Interviewer: The target is a bacterial plasmid stabilization system protein: MEFHIELTELALEMIGAIKDRREQQGIIHRIQKLKREPLQQGKPLTGDLKGLYSVRAVGQRYRVVYQVKSEKIIVVVVGVGRRKEGDKKDVYTLLKKLLERPDG

The starting nanobody, numbered sequentially along its chain, is: EVKLVESGGGLVQPGGSLRLSCAASGGRFSVFAMGWYRQTPGKQRDLVADIMAAGTTNYGDSVKGRFTISRDNTKNTVYLQMNSLKPEDTAVYYCARDDFRYLDSDGNTYDYWGQGTQVTVSS

Designer: All structures and binding outcomes here are computed, not measured.

Interviewer: What does p.Met52Tyr/p.Arg101Met do to the binder? Met52 lies against target Lys19, Asp20, Arg21 and Gln24, and Arg101 against target Leu7 and Leu12.

Designer: The calculation strongly disfavors it, so the start remains the working design. No reliable pose emerges. Tyrosine may be too bulky there, but the edits cannot be separated.

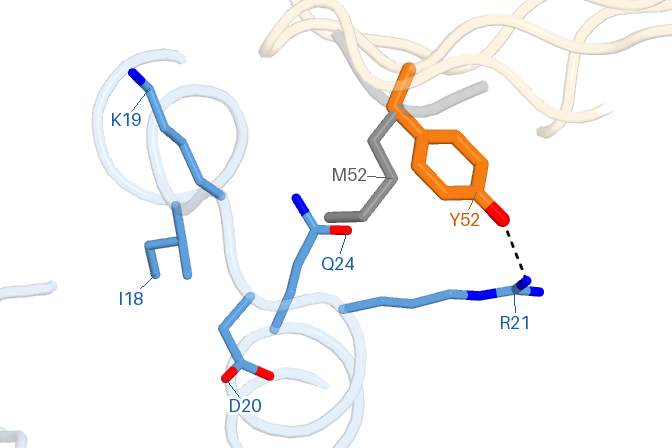
Binder p.Met52Tyr, old side chain gray and new orange, with target Lys19, Asp20, Arg21 and Gln24 in blue. Throughout, dashed lines are the polar contacts of just the one model drawn; a bond that most other predictions lack is treated as absent in the text.

Interviewer: And p.Arg28Ile/p.Phe32Asn/p.Leu103Thr? Arg28 pairs with target Glu9 and touches Leu12, which Phe32 grazes. Leu103 meets target Ile28 and Gln32.

Designer: It is a much poorer predicted binder, with no dependable placement. Losing a salt bridge and hydrophobic surface together could be responsible.

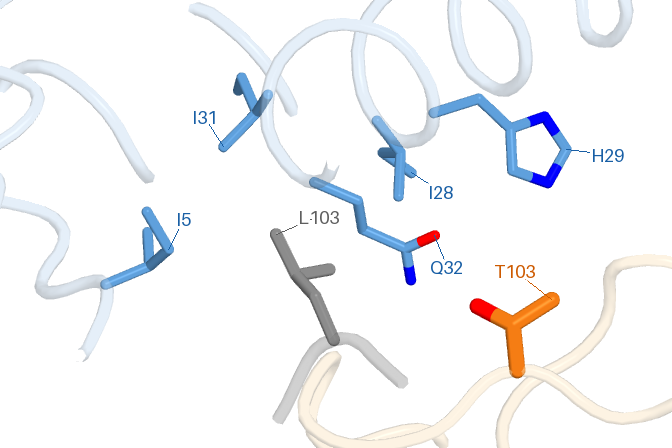
Binder p.Leu103Thr with target Ile28, Ile31 and Gln32.

Interviewer: What about p.Ala53Val/p.Leu103Ile? That changes the same leucine, plus an alanine that brushes target Gly16.

Designer: Binding is far less likely, by the model, and the pose is uncertain. Both new side chains branch near the backbone, which might crowd these sites.

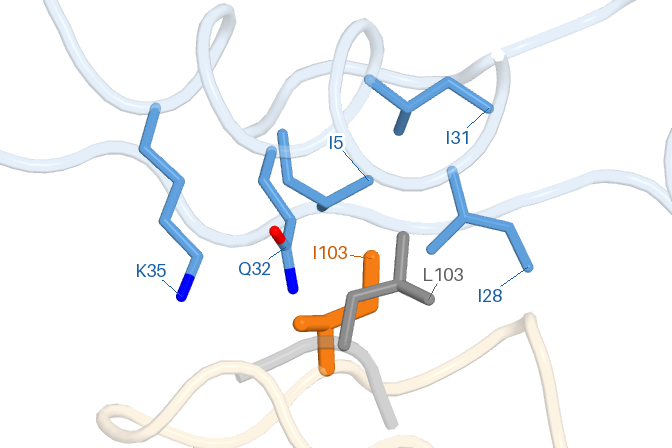
Binder p.Leu103Ile with target Ile28, Ile31 and Gln32.

Interviewer: Next is p.Ala33Gln/p.Ala53Gly/p.Asp98Glu/p.Leu103Trp. Besides those two positions, it changes Ala33 and Asp98, which lack stable contacts.

Designer: This variant is favored and becomes the working design. Gln33 hydrogen-bonds to target Arg21, and Trp103 rests on target Ile5 and Gln32, while Gly53 and Glu98 add no contacts. Binder Arg28 trades target Leu12 for a salt bridge with Glu13, and the Gly107 backbone bonds to target Gln32. The larger ring and new bonds plausibly help, though no edit is isolated.

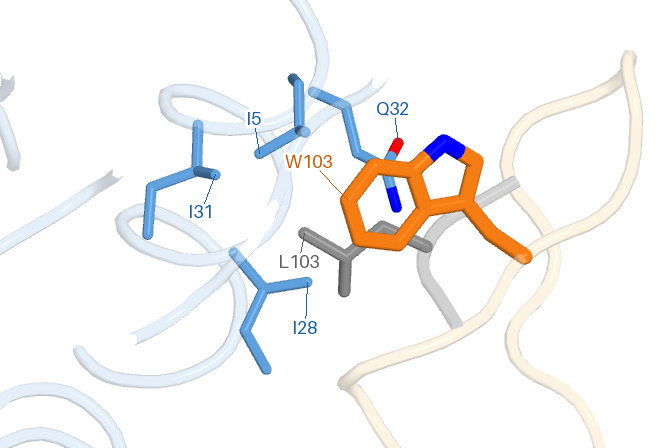
Binder p.Leu103Trp with target Ile5, Ile28 and Gln32.

Interviewer: How does p.Phe100Trp/p.Trp103Tyr fare? Phe100 covers target Leu7, Leu12, Ile15 and Ile28, and Trp103 has the contacts you just described.

Designer: It is a poorer predicted binder. Trp100 loses target Leu7, Tyr103 exchanges target Ile5 for Ile28, and binder Gly107 loses its bond. Aromatic rings seem not to be freely interchangeable here.

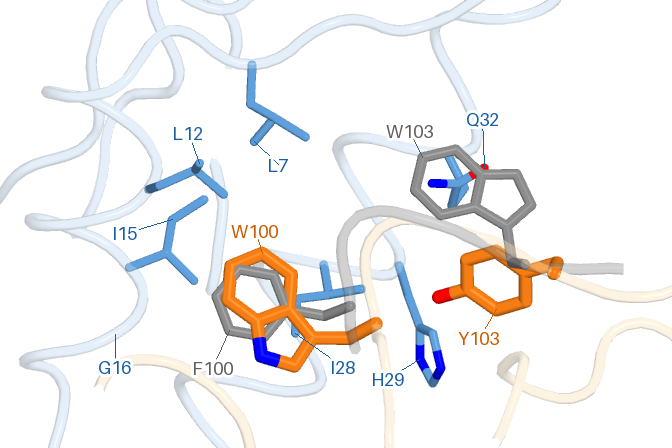
Binder p.Phe100Trp/p.Trp103Tyr with target Leu12, Ile15, Ile28 and Gln32.

Interviewer: And p.Asp104Ile/p.Thr109Pro/p.Asp111Lys, where none of the old residues holds a steady contact?

Designer: That is computed to be favorable, and all three edits carry forward. Ile104 nestles among target Ile5, Leu7, Ile28 and Ile31. Binder backbone at 104 and 105 bonds to target Lys35, and at 103 to target Gln32. Isoleucine probably suits this oily patch better than aspartate, whose charge is costly to bury. Pro109 and Lys111 make no lasting contact but could contribute indirectly.

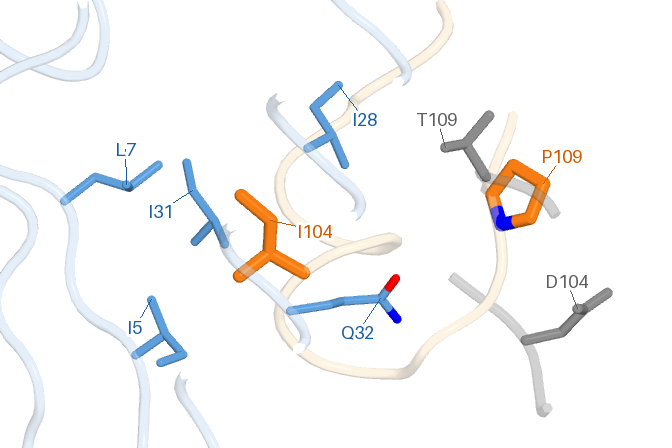
Binder p.Asp104Ile/p.Thr109Pro with target Ile5, Leu7, Ile28 and Ile31.

Interviewer: What of p.Gln33Tyr/p.Asp50Leu? Both old residues hold target Arg21, by hydrogen bond and salt bridge respectively.

Designer: The model makes binding much less likely. Both replacements merely lean on that arginine, although Tyr33 bonds to target Gln24 and Glu98 picks up the salt bridge. Binder Thr56 also loses its bond to the target Lys19 backbone. Bulkier, less polar groups may disturb this polar region.

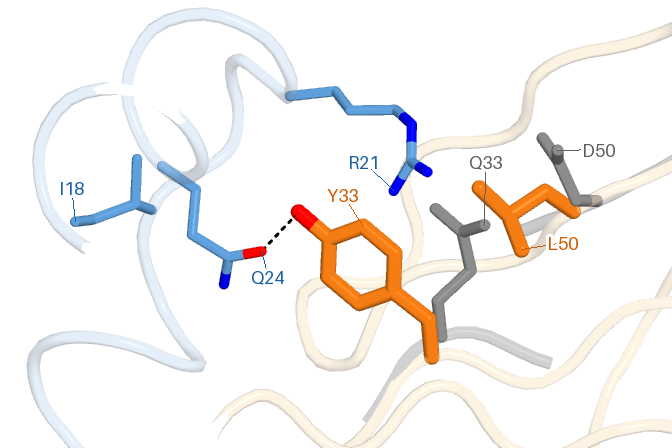
Binder p.Gln33Tyr/p.Asp50Leu with target Ile18, Arg21 and Gln24.

Interviewer: Take p.Arg28Val/p.Met52Glu/p.Phe100Arg/p.Trp103Leu. Arg28 and Met52 have their starting contacts, Phe100 touches target Leu12, Ile15 and Ile28, and Trp103 target Gln25, Ile28 and Gln32.

Designer: It is heavily disfavored, without a trustworthy pose. Putting arginine's charge against a hydrophobic patch is one possible cause among several.

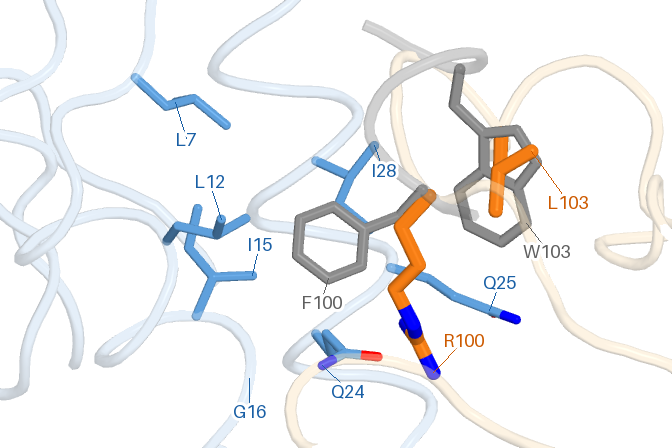
Binder p.Phe100Arg/p.Trp103Leu with target Leu12, Ile15, Gln25 and Ile28.

Interviewer: What happens with p.Arg28Gly/p.Arg101Gly? Both arginines touch target Leu12, and Arg28 pairs with target Glu9.

Designer: It is a better predicted binder and the new working design. Gly28 has no stable contact and Gly101 only skims target Leu7, but Phe100 gains target Gly16 and Gln24, and Ile104 now presses on target Gln32. Removing long side chains may let the loop settle closer, outweighing the lost salt bridge.

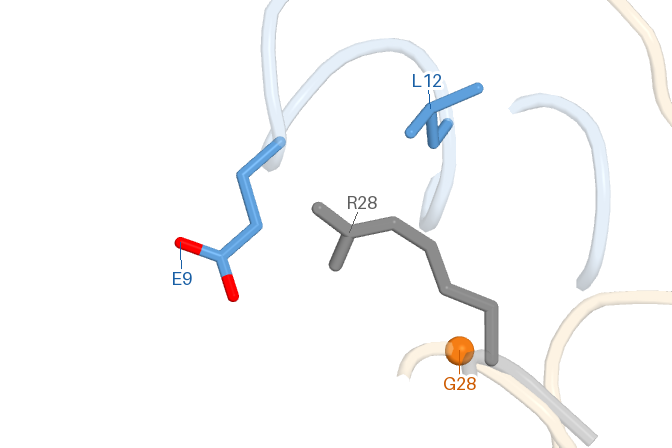
Binder p.Arg28Gly with target Glu9 and Leu12.

Interviewer: And p.Thr56Phe/p.Asn58Gln/p.Gly101Thr/p.Ser105Phe? Thr56 and Ser105 bond to target Lys19 and Lys35, while Asn58 and Gly101 graze target Arg21 and Leu7.

Designer: The calculation finds this very unfavorable. Phe105 lies on target His4, Ile5 and Lys35, but both hydrogen bonds vanish and the other replacements touch little or nothing. The added packing apparently cannot compensate.

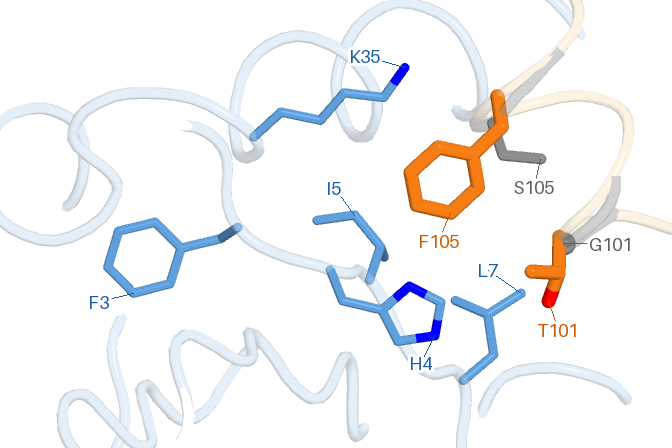
Binder p.Gly101Thr/p.Ser105Phe with target His4, Ile5, Leu7 and Lys35.

Interviewer: How about p.Asp50His/p.Trp103Met? Asp50 pairs with target Arg21, and Trp103 meets target Gln25, Ile28 and Gln32.

Designer: That gives a far poorer predicted binder. The nanobody shifts, neither new residue keeps a contact, and Ser105 releases target Lys35. The old residues may have helped fix its orientation.

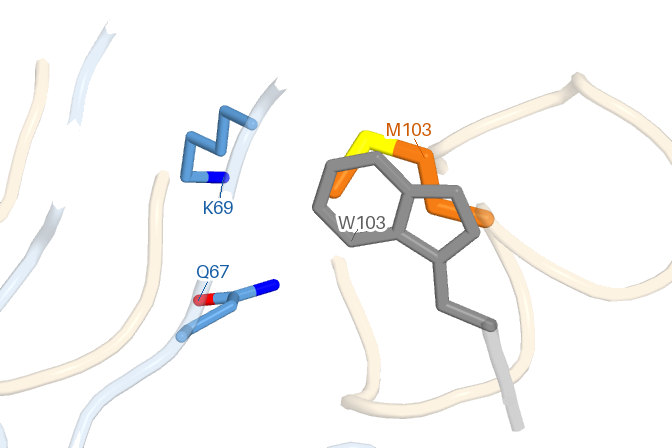
Binder p.Trp103Met with target Gln67 and Lys69.

Interviewer: Then p.Val31Asp/p.Phe32His/p.Phe100Met/p.Ser105Arg? Val31 touches target Leu12 and Glu13, Phe32 brushes that leucine, Phe100 fills its hydrophobic patch, and Ser105 bonds to target Lys35.

Designer: It is much less likely to bind, by the model, which finds no convincing pose. Aspartate beside a target glutamate, or the loss of both phenylalanines, could explain it.

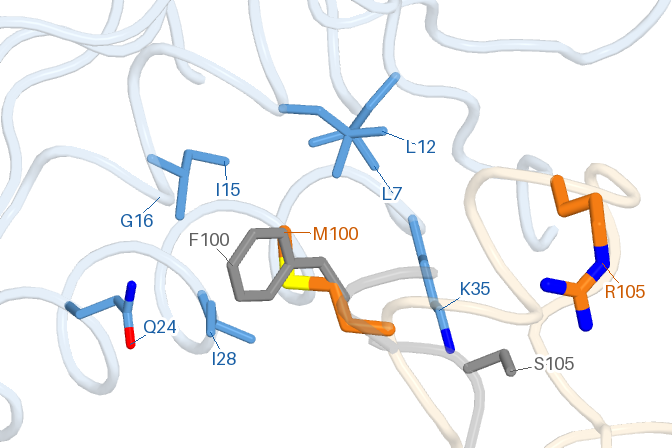
Binder p.Phe100Met/p.Ser105Arg with target Leu12, Ile15, Ile28 and Lys35.

Interviewer: What about p.Val31Tyr/p.Phe32Met/p.Trp103Ile/p.Ile104Trp? The first two positions sit by target Leu12, and the others both engage target Ile28 and Gln32.

Designer: The calculation sharply disfavors it. Tyr31 gains a hydrogen bond to target Glu9, but Ile103 touches only target Gln32 and Trp104 has no steady partner. Tryptophan is probably too large for the isoleucine's site.

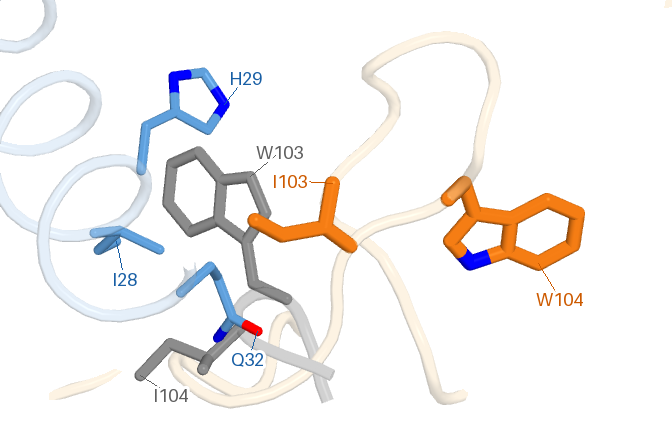
Binder p.Trp103Ile/p.Ile104Trp with target Ile28, His29 and Gln32.

Interviewer: And p.Val31Lys/p.Trp103Leu? The valine rests on target Leu12 and Glu13, the tryptophan on target Gln25 and Ile28.

Designer: It is computed to be highly unfavorable. Lys31 adds a salt bridge with target Glu9, and Leu103 loses only target Gln25. The smaller side chain may matter, but the contacts do not explain so large a drop.

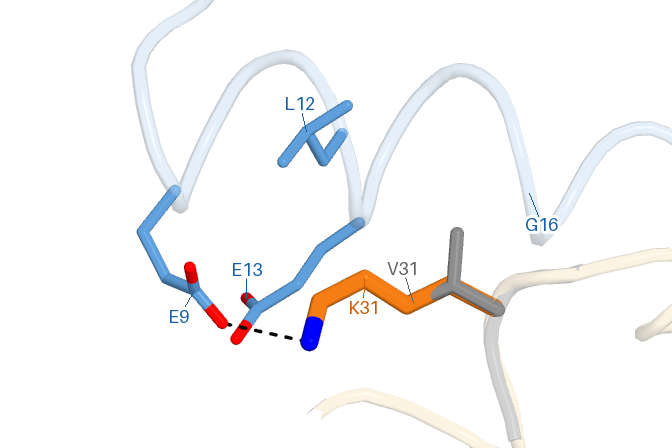
Binder p.Val31Lys with target Glu9, Leu12 and Glu13.

Interviewer: What does p.Glu98Leu/p.Phe100Ile do? Glu98 just reaches target Gln24, and Phe100 spans target Leu12, Ile15, Gly16, Gln24 and Ile28.

Designer: It makes a much poorer predicted binder. Leu98 holds nothing, Ile100 misses target Gly16 and Gln24, and Val31 loses target Leu12. Isoleucine likely cannot cover what a flat ring does, though losing the glutamate may also count.

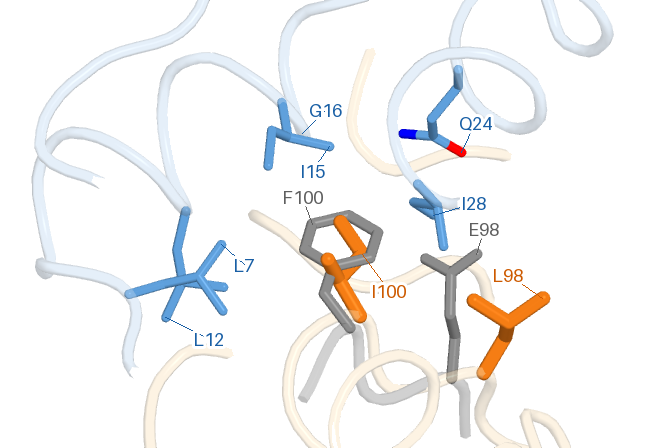
Binder p.Glu98Leu/p.Phe100Ile with target Leu12, Ile15, Gly16, Gln24 and Ile28.

Interviewer: Consider p.Asp50Gly/p.Ile104Arg. Asp50 pairs with target Arg21, and Ile104 sits among target Ile5, Leu7, Ile28 and Ile31.

Designer: By the model, binding becomes far less likely, and no clear pose appears. A charge in that hydrophobic site is a plausible cause, with the missing aspartate another.

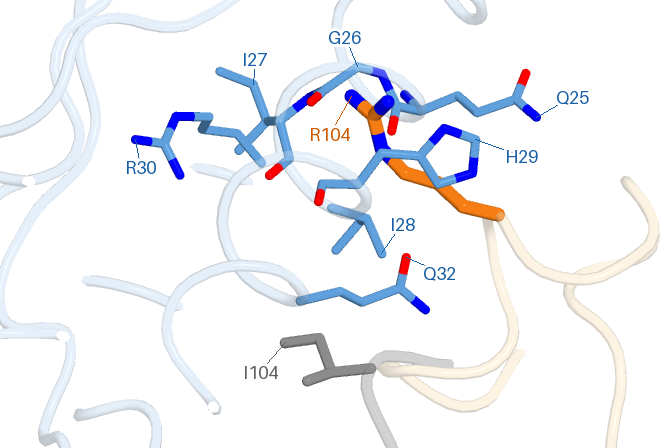
Binder p.Ile104Arg with target Gln25, Ile28, His29 and Gln32.

Interviewer: And p.Gln33Ser/p.Asp106Ser? Gln33 hydrogen-bonds to target Arg21, while Asp106 has no regular partner.

Designer: The calculation favors it, making it the working design. Ser33 keeps the bond, and Ser106 stays free. Target Arg21 now pairs with binder Glu98 instead of Asp50 and meets Trp103, while Ser105 loses target Lys35. The shorter serine may give the arginine room to rearrange, though neither edit appears alone.

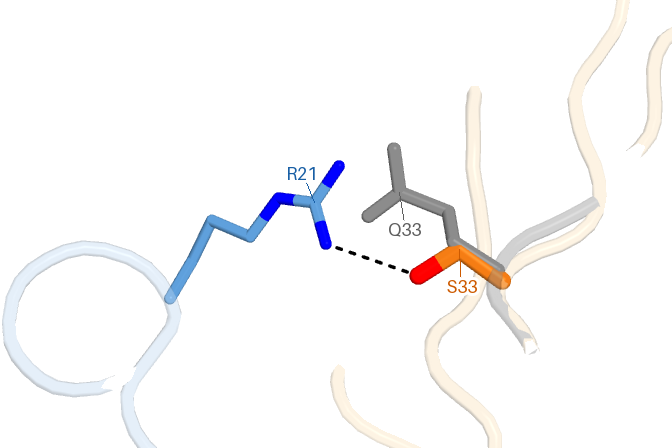
Binder p.Gln33Ser with target Arg21.

Interviewer: Which design comes out best overall?

Designer: This one, a far better predicted binder than the start, with a confidently modelled interface: EVKLVESGGGLVQPGGSLRLSCAASGGGFSVFSMGWYRQTPGKQRDLVADIMGAGTTNYGDSVKGRFTISRDNTKNTVYLQMNSLKPEDTAVYYCAREDFGYWISSGNPYKYWGQGTQVTVSS

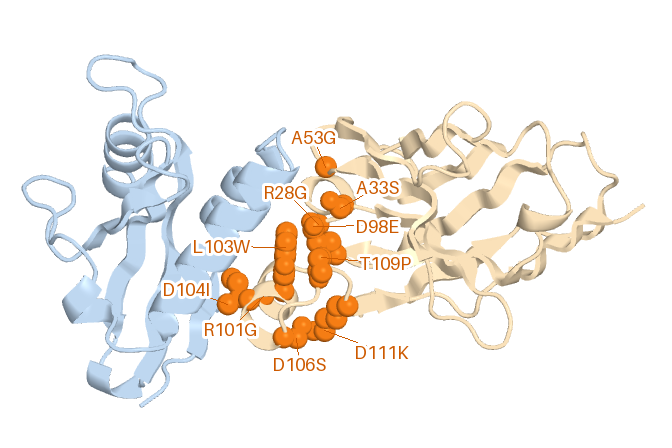
The final complex, target pale blue and binder pale orange, with side chains differing from the start as orange spheres.

Interviewer: So what does this target want from a binder?

Designer: The predictions favor a hydrophobic core in the binder's CDR3 loop. Phe100 lays a ring across target Leu12, Ile15 and Ile28. Trp103 spreads a broad face over target Arg21, Gln24, Gln25 and Ile28. Ile104 fits a compact aliphatic group among target Ile5, Leu7, Ile28 and Ile31, and the loop's backbone bonds to target Gln32 and Lys35.

They also favor polar partners for target Arg21, here small Ser33 and acidic Glu98. At the edges, flexible Met52, small Ala54 and hydrogen-bonding Thr56 meet the target loop around Lys19, while nonpolar Val31 and Phe32 cover target Leu12.

The calculation disfavors variants that replace binder Phe100 or Trp103, put arginine or tryptophan at 104, or bring bulky hydrophobic groups to the polar contacts. Every variant replacing binder Asp50 is disfavored too, although its salt bridge is absent at the end. Because the edits come in groups, these preferences are inferences, but they suggest avoiding any trade of hydrophobic fit for an extra salt bridge at the rim.